The starting design is a nanobody that sits against helices and adjoining loops of YdaS, a Cro-superfamily DNA-binding transcriptional regulator from Sphingomonas. All structures here are modeled, so every effect on binding is a prediction, not a measurement.

Target sequence: MGIETQLDSPLARAVRLAGSQSAFARLVGRSQATVYTWLSQGKLLPAELVLAVEAATGVSRNDLRPDLYPRESAASTAGLEVAR

Starting binder: QVQLVESGGALVQPGGSLRLSCAASGFTSSTAAMRWYRQAPGKEREWVAAILLRDDIPTYEDSVKGRFTISRDDARNTVYLQMNSLKPEDTAVYYCAATELTRRGRGGPIYERTHWGQGTQVTVSS

Predicted structure:
């Protein structure tokens, strides 16, 4: 039973939906140890993975990285262009 | 409300195959994943496989990859677990689960809810 079952973050939710840290790691092309580090240290999902994780799990880009994808707000759109 | 009924559990010989079914009713657009778990006597329930319903992406626990296949039949609202090359360590009660994600209003919190079936027994023995 991984720590993601005890966490409320959008990343933890995506990991639970994928089944395990190892399964999520394979989905995103990373090691299980890296996924564990993100979860245990409260880190956000790296920007380059956000769209793939949204497509796979349904956890929205707006939840995964609200700093990069704010909801229907024009106020912070300058930072959101980085992913293009 | 999602309701789930598993079927197809049986006694099979090592090396054999078995197909489990999970008949579901009440699916909504909020259902994010359908999953299979298993629980052997005296052990904790463990995840086996999932199908992520947005793109029908299957995921598998390491010990079953290459032997088990999860699939979906939208016409009948049924999820299947095809189990090949069965081993005695696959013996367990198999549970189907459905996970819903709902958001209360635009910008509101997400609620995660998991519905479980009753389980179906798989026994792999010579």
């Amino acid at each position: 039973m991984g720590i993601e079952t005890q966490l409320d973050s959008p990343l933890a939710r995506a990991v639970r939906l994928a089944g395990s840290q190892s399964a999520f790691a394979r989905l995103v092309g990373r090691s299980q140890a890296t996924v564990y580090t993100w979860l245990s240290q409260g880190k956000l999902l790296p920007a380059e993975l956000v769209l793939a994780v949204e497509a796979a799990t349904g956890v929205s880009r707006n939840d995964l990285r609200p700093d990069l994808y704010p909801r229907e707000s024009a106020a912070s759109t300058a930072g959101l262009e980085v992913a293009r | 409300q999602v309701q789930l009924v598993e079927s197809g559990g049986a006694l099979v010989q090592p090396g054999g195959s078995l197909r489990l079914s999970c008949a579901a009713s009440g699916f909504t657009s909020s259902t994010a994943a359908m999953r299979w778990y298993r629980q052997a006597p005296g052990k904790e329930r463990e995840w086996v496989a999932a199908i992520l319903l947005r793109d029908d992406i299957p995921t598998y626990e390491d010990s079953v990859k290459g032997r088990f296949t999860i699939s979906r039949d939208d016409a009948r609202n049924t999820v299947y677990l095809q189990m090949n090359s069965l081993k005695p360590e696959d013996t367990a009660v198999y549970y189907c689960a459905a996970t819903e994600l709902t958001r209360r209003g635009r910008g509101g919190p997400i609620y995660e809810r998991t519905h479980w079936g009753q389980g179906t027994q798989v026994t792999v023995s010579s």

Residues are numbered sequentially along each chain, not by an antibody scheme. All three binding loops converge on target Leu17, through Ala32 in CDR1, Leu52 in CDR2 and Thr99 in CDR3. The binder's Arg35 and Thr59 hydrogen-bond to the target backbone on either side of that leucine, and framework Trp47 rests nearby. Salt bridges join binder Glu112 to target Arg13 and Arg16, binder Asp62 to target Arg26, and binder Arg103 to target Asp63.

What is the verdict on threonine in place of Ile110, in the binder's CDR3? It is predicted to be beneficial, and this design becomes the running best. Isoleucine lay against target Arg13, whereas threonine hydrogen-bonds to target Asp63, and binder Leu101 gains contact with target Gly58. A small hydroxyl-bearing side chain probably suits these charged surroundings better than a hydrocarbon.

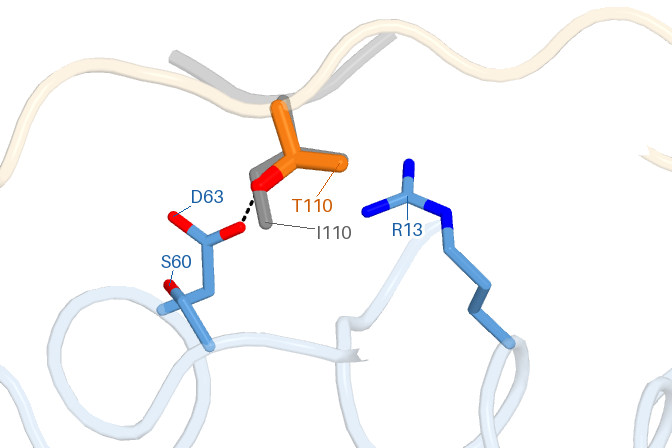
Threonine (orange) in place of Ile110 (gray), with target Arg13, Ser60 and Asp63 (blue) and the old binder laid onto the new pose. Only one of the repeated predictions is pictured each time, with dashes for its possible hydrogen bonds; some don't hold up in repeat predictions, and the text doesn't count them.

Does the binder bind better with tyrosine in place of Ala33, in CDR1? No, it is predicted to bind far worse. Alanine only grazes target Leu17, and with tyrosine the binder cannot be placed reliably. The ring may be too bulky for the space where the loops converge.

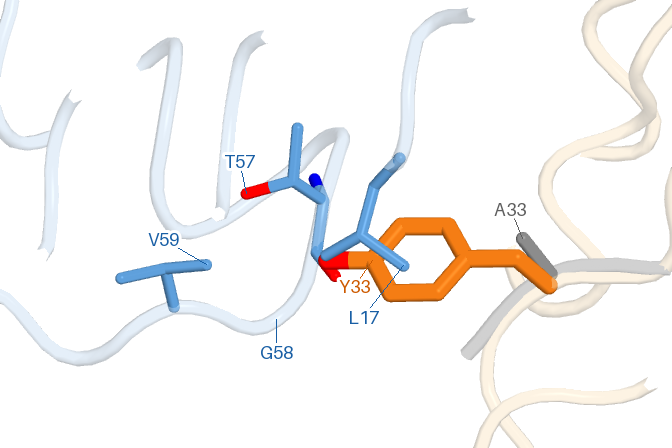
Tyrosine in place of Ala33, laid onto the earlier pose beside target Leu17, Thr57, Gly58 and Val59.

Does glycine in place of Arg106, in CDR3, affect binding? It doesn't appear to in the prediction, so the running best stands. Arginine's faint contact with target Glu72 disappears, suggesting it contributes little, while binder Thr110 gains a backbone hydrogen bond to target Arg13.

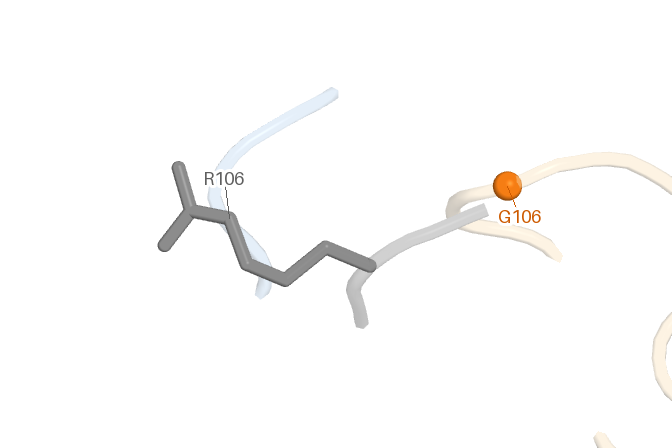
Glycine in place of Arg106, with the old binder laid onto the new pose.

If we put lysine in place of Glu112, in CDR3, do we lose affinity? Yes, predicted affinity falls steeply. Glutamate forms salt bridges with target Arg13 and Arg16, and the lysine design finds no convincing way to sit. Reversing the charge probably turns attraction into repulsion.

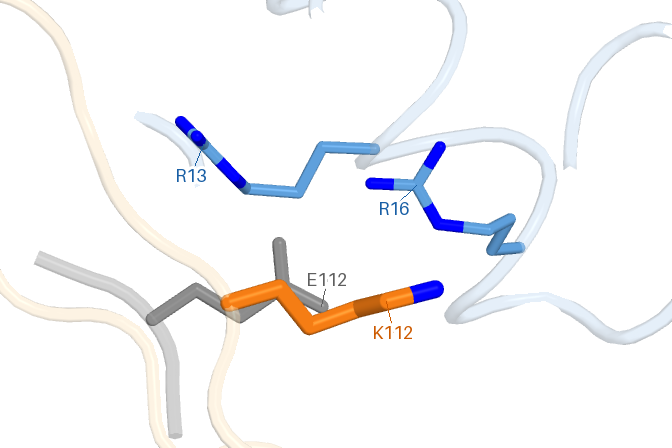
Lysine in place of Glu112, laid onto the earlier pose beside target Arg13 and Arg16.

Is there any need to worry about tyrosine in place of Arg35, in CDR1? Yes, binding is predicted to worsen greatly. Arginine hydrogen-bonds to the backbone of target Arg16, but with tyrosine the whole arrangement becomes uncertain. A rigid ring likely cannot reproduce that long, flexible reach.

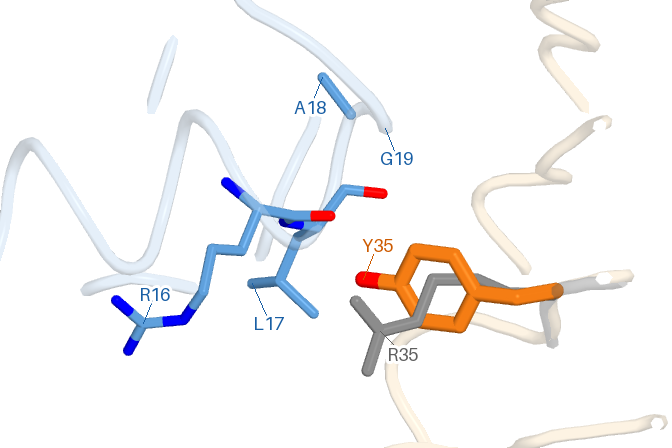
Tyrosine in place of Arg35, laid onto the earlier pose beside target Arg16 through Gly19.

With lysine in place of Ala33, should we expect the binder to improve? No, expect a large decline. Alanine's light touch on target Leu17 gives way to a complex too uncertain to interpret. Since a flexible chain fails as the ring does, room seems limited, and burying a charge may add to the cost.

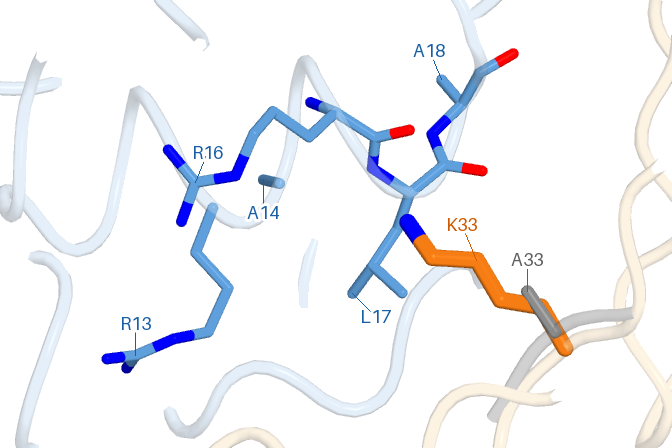
Lysine in place of Ala33, laid onto the earlier pose near target Arg13, Arg16 and Leu17.

What is the verdict on proline in place of Leu52, in CDR2? It is predicted to be severely detrimental. Leucine nestles against target Leu17 and Ala56, and no dependable placement emerges with proline. The edit probably removes hydrophobic packing and may also distort the loop.

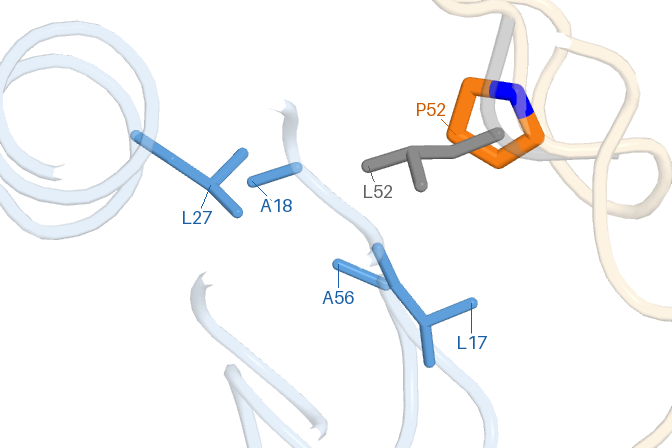
Proline in place of Leu52, laid onto the earlier pose near target Leu17, Leu27 and Ala56.

Is binding better with isoleucine in place of Thr102, in CDR3? Yes, it is predicted to be better, and this edit joins Thr110 in the running best. Neither side chain keeps a steady hold on the target. Binder Thr110 gains a backbone hydrogen bond to target Arg13, but that bond also appears with glycine in place of Arg106, without benefit, so the contacts leave this gain unexplained.

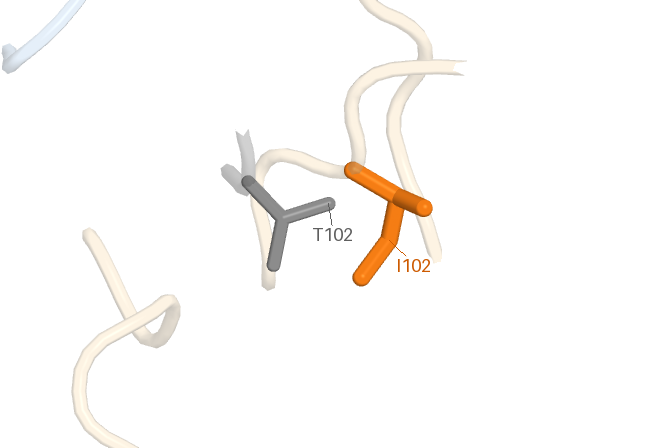
Isoleucine in place of Thr102, seen close up.

Does lysine in place of Arg35 affect binding? It seems to: modeled binding weakens drastically. Although the positive charge remains, the binder has no trustworthy position on the target. Taken with the tyrosine result, this suggests that the bond to the backbone of target Arg16 depends on arginine's length and guanidinium group.

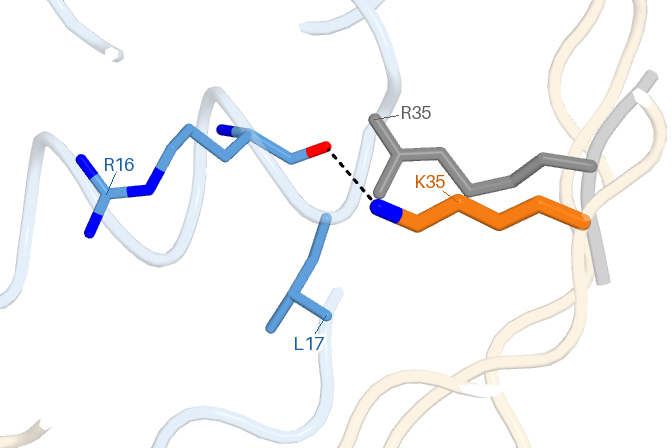
Lysine in place of Arg35, with target Arg16 and Leu17.

If we put asparagine in place of Tyr111, in CDR3, do we lose affinity? No, predicted affinity is kept, though the edit is not carried forward. Tyrosine only brushes target Arg13 and asparagine makes no lasting contact, so the ring seems dispensable.

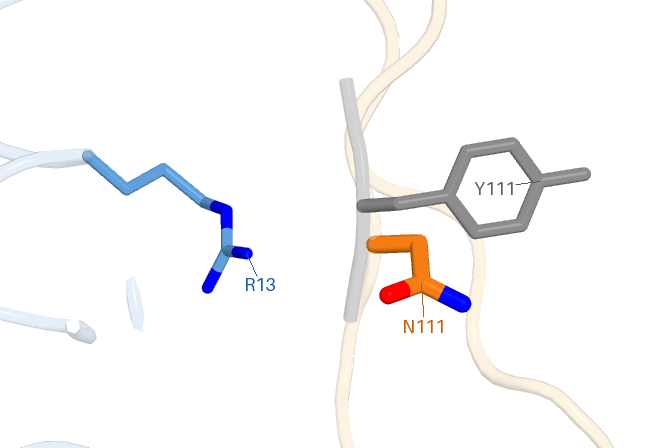
Asparagine in place of Tyr111, with target Arg13.

Is proline in place of Asp55, in CDR2, anything to worry about? Yes, binding is predicted to worsen sharply. Both residues merely skim target Ala55, but neighboring binder Arg54 loses its contact with target Gly58. Proline's constrained backbone may bend the loop out of its preferred shape.

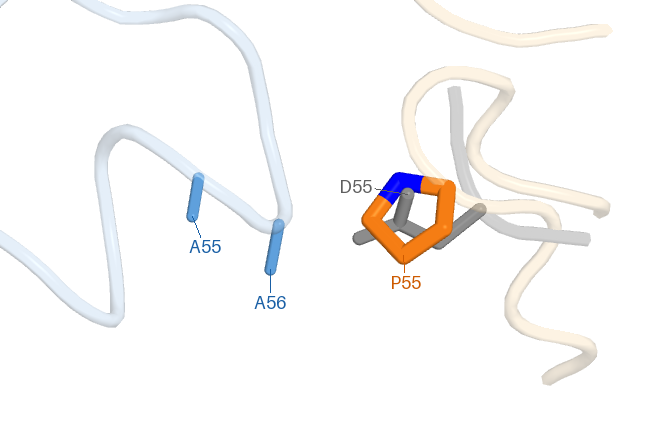
Proline in place of Asp55, with target Ala55 and Ala56.

Should we expect improvement from histidine in place of Arg103, in CDR3? No, expect no meaningful change, and arginine stays. It forms a salt bridge with target Asp63 but also lies near the positive target Arg71, while histidine holds on to neither. Losing an attraction and a repulsion together may roughly cancel.

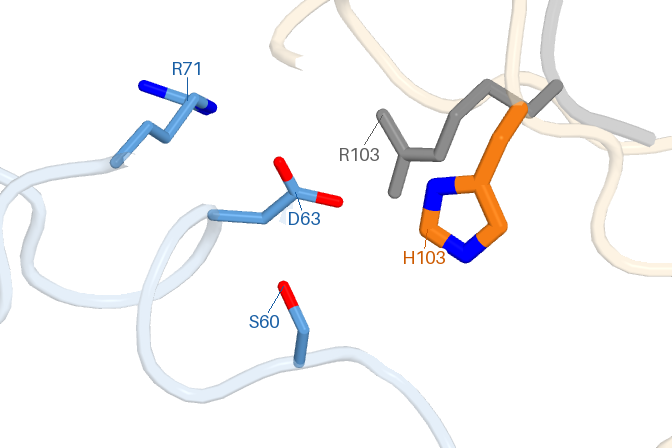
Histidine in place of Arg103, with target Ser60, Asp63 and Arg71.

What is the verdict on leucine in place of Asp55? It is predicted to be strongly beneficial, and it enters the running best alongside Ile102 and Thr110. Where aspartate hardly reached target Ala55, leucine packs against it. A nonpolar side chain plausibly suits alanine's methyl group, and leucine supplies one without proline's backbone restriction.

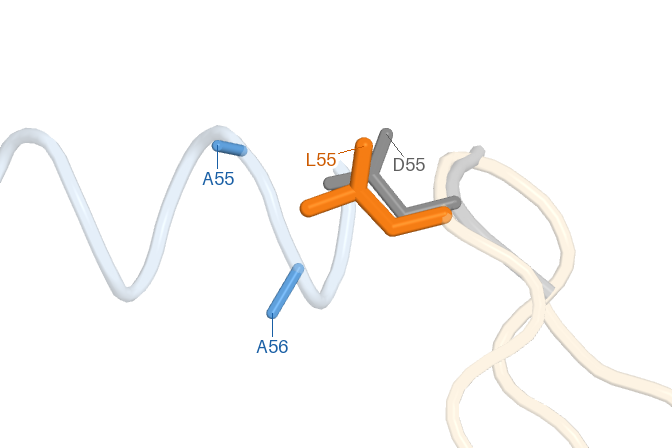
Leucine in place of Asp55, with target Ala55 and Ala56.

Does the binder bind better with threonine in place of Arg54, in CDR2? No, the prediction is worse. Arginine hydrogen-bonds to the backbone of target Glu54 and Ala55 and lies against target Gly58. Threonine bonds to the backbone of target Ala55 and Ala56 but gives up that packing. Arginine's reach and charge may better suit the carbonyls at this helix end.

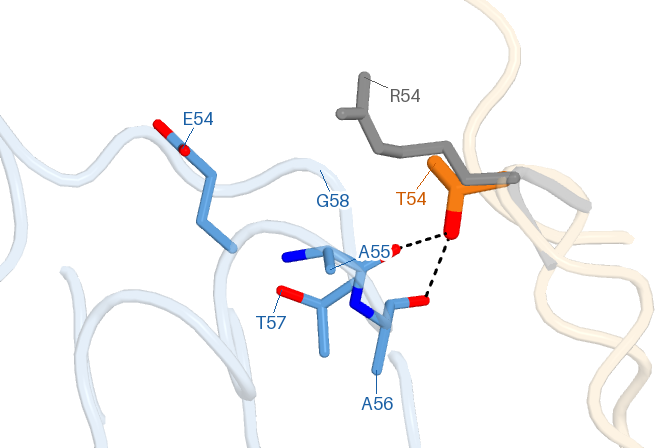
Threonine in place of Arg54, with target Glu54 through Gly58.

Does lysine in place of Arg106 make a difference? It doesn't appear to change computed binding, and the running best stands. In that design arginine just grazes target Ser76, whereas lysine lies against target Glu72 and forms a salt bridge with it. Such a pair may be worth little if water competes for both charges.

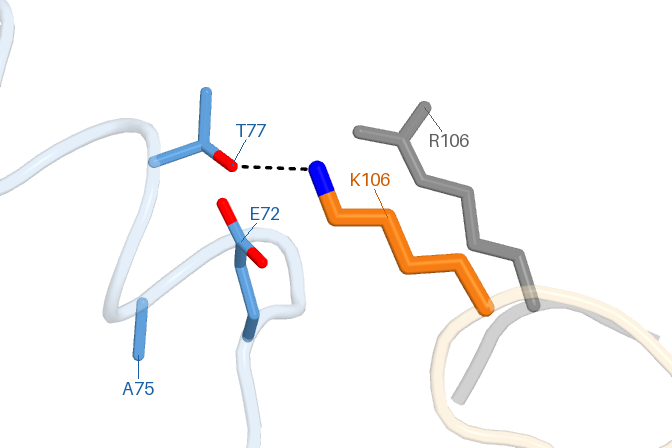
Lysine in place of Arg106, with target Glu72, Ala75 and Thr77.

If we put glycine in place of Arg106 now that binder Leu55 and Ile102 are present, do we lose affinity? No, predicted affinity again holds level, and the edit is left aside. The glancing contact with target Ser76 goes, as does a hydrogen bond from binder Arg103 to target Ser60. Neither seems to matter much.

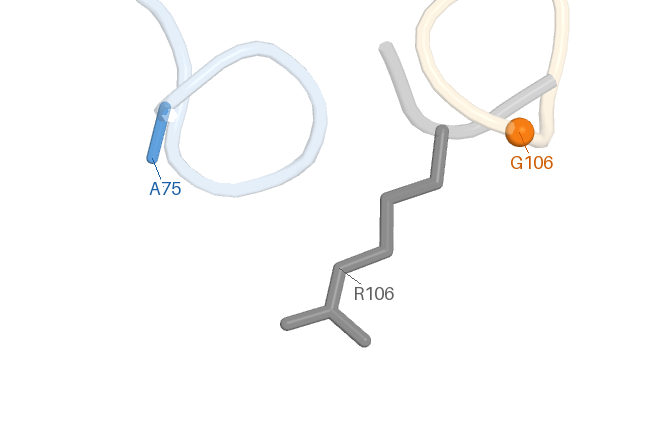
Glycine in place of Arg106, with target Ala75.

Need we worry about asparagine in place of Tyr111 in this running best? No, it seems to leave predicted binding alone, and tyrosine is retained. The faint touch on target Arg13 disappears and binder Arg103 again releases target Ser60, further suggesting that both contacts are minor.

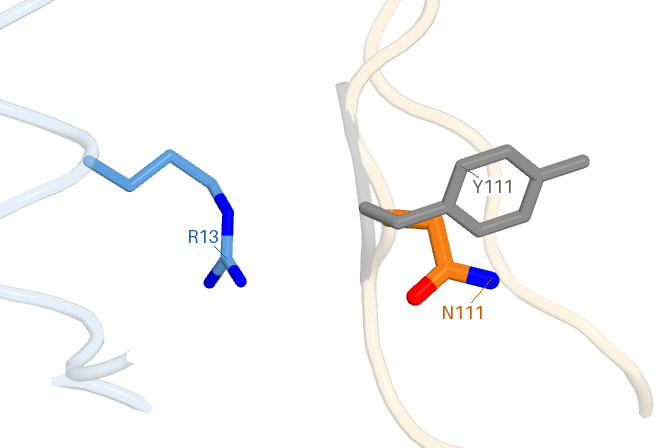
Asparagine in place of Tyr111, shown beside target Arg13.

With aspartate in place of Gly107, in CDR3, should we expect improvement? No, expect about the same binding, so glycine stays. It scarcely meets target Arg71, and aspartate forms no stable contact despite its complementary charge. The bond from binder Arg103 to target Ser60 is lost here too.

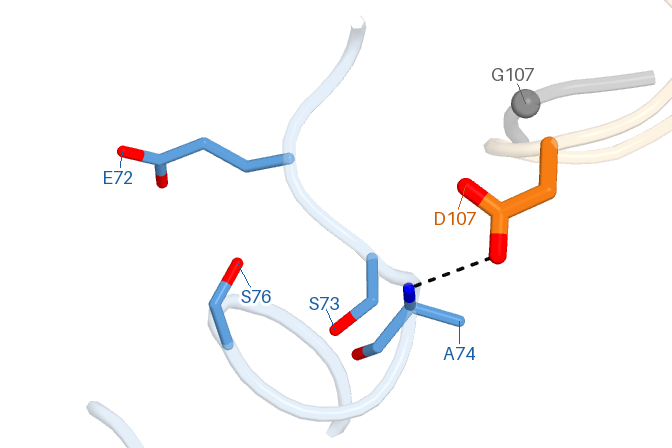
Aspartate in place of Gly107, with target Glu72, Ser73, Ala74 and Ser76.

What is the verdict on proline in place of Ala33? It is predicted to be detrimental. Unlike alanine, proline presses against target Leu17 and Thr57. Binder Arg35 also gains contact with that leucine, and binder Leu53 gains packing and a backbone hydrogen bond with target Ala56. However, binder Ala32 and Leu52 both let go of target Leu17, and binder Arg35 loses its bond to target Arg16. Even modest extra bulk seems to displace contacts worth more than those it adds.

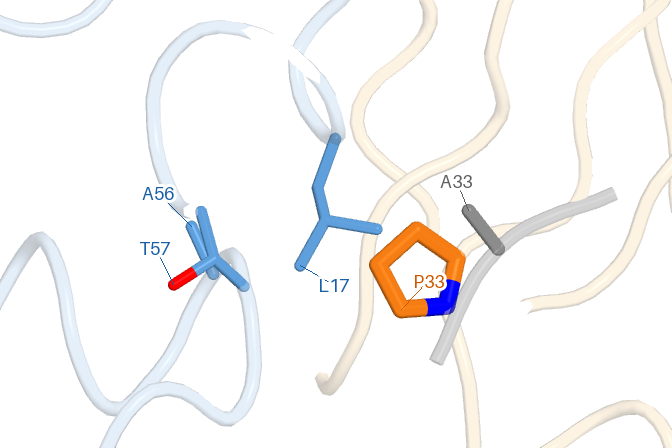
Proline in place of Ala33, with target Leu17, Ala56 and Thr57.

The best design overall carries leucine in place of Asp55, isoleucine in place of Thr102 and threonine in place of Ile110. It is predicted to bind far better than the starting design, with a confidently modeled interface.

Final binder: QVQLVESGGALVQPGGSLRLSCAASGFTSSTAAMRWYRQAPGKEREWVAAILLRLDIPTYEDSVKGRFTISRDDARNTVYLQMNSLKPEDTAVYYCAATELIRRGRGGPTYERTHWGQGTQVTVSS

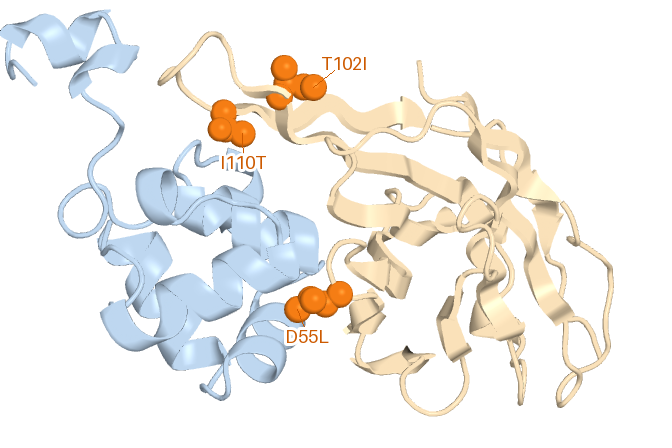
The whole final complex, with the target pale blue, the binder pale orange and the side chains that differ from the start as orange spheres.

What, then, does this target want? The predictions favor nonpolar cover for target Leu17, Ala55 and Ala56, supplied by binder Ala32, Leu52, Leu55, Ile57 and Leu101, with a small alanine kept at binder position 33. They favor arginines at binder positions 35 and 54 to reach the target backbone, a negative charge at 112 facing target Arg13 and Arg16, and a small hydrogen-bond donor at 110 for target Asp63. Binder Ile102 helps for reasons the contacts do not reveal, and the framework contacts remain untested.

The predictions disfavor bulk at binder position 33, proline at 33, 52 or 55, a positive charge at 112, and even the conservative lysine at 35. The edits tried at binder positions 103, 106, 107 and 111 change little, even when a salt bridge comes or goes, so where a contact sits appears to matter more than simply having it.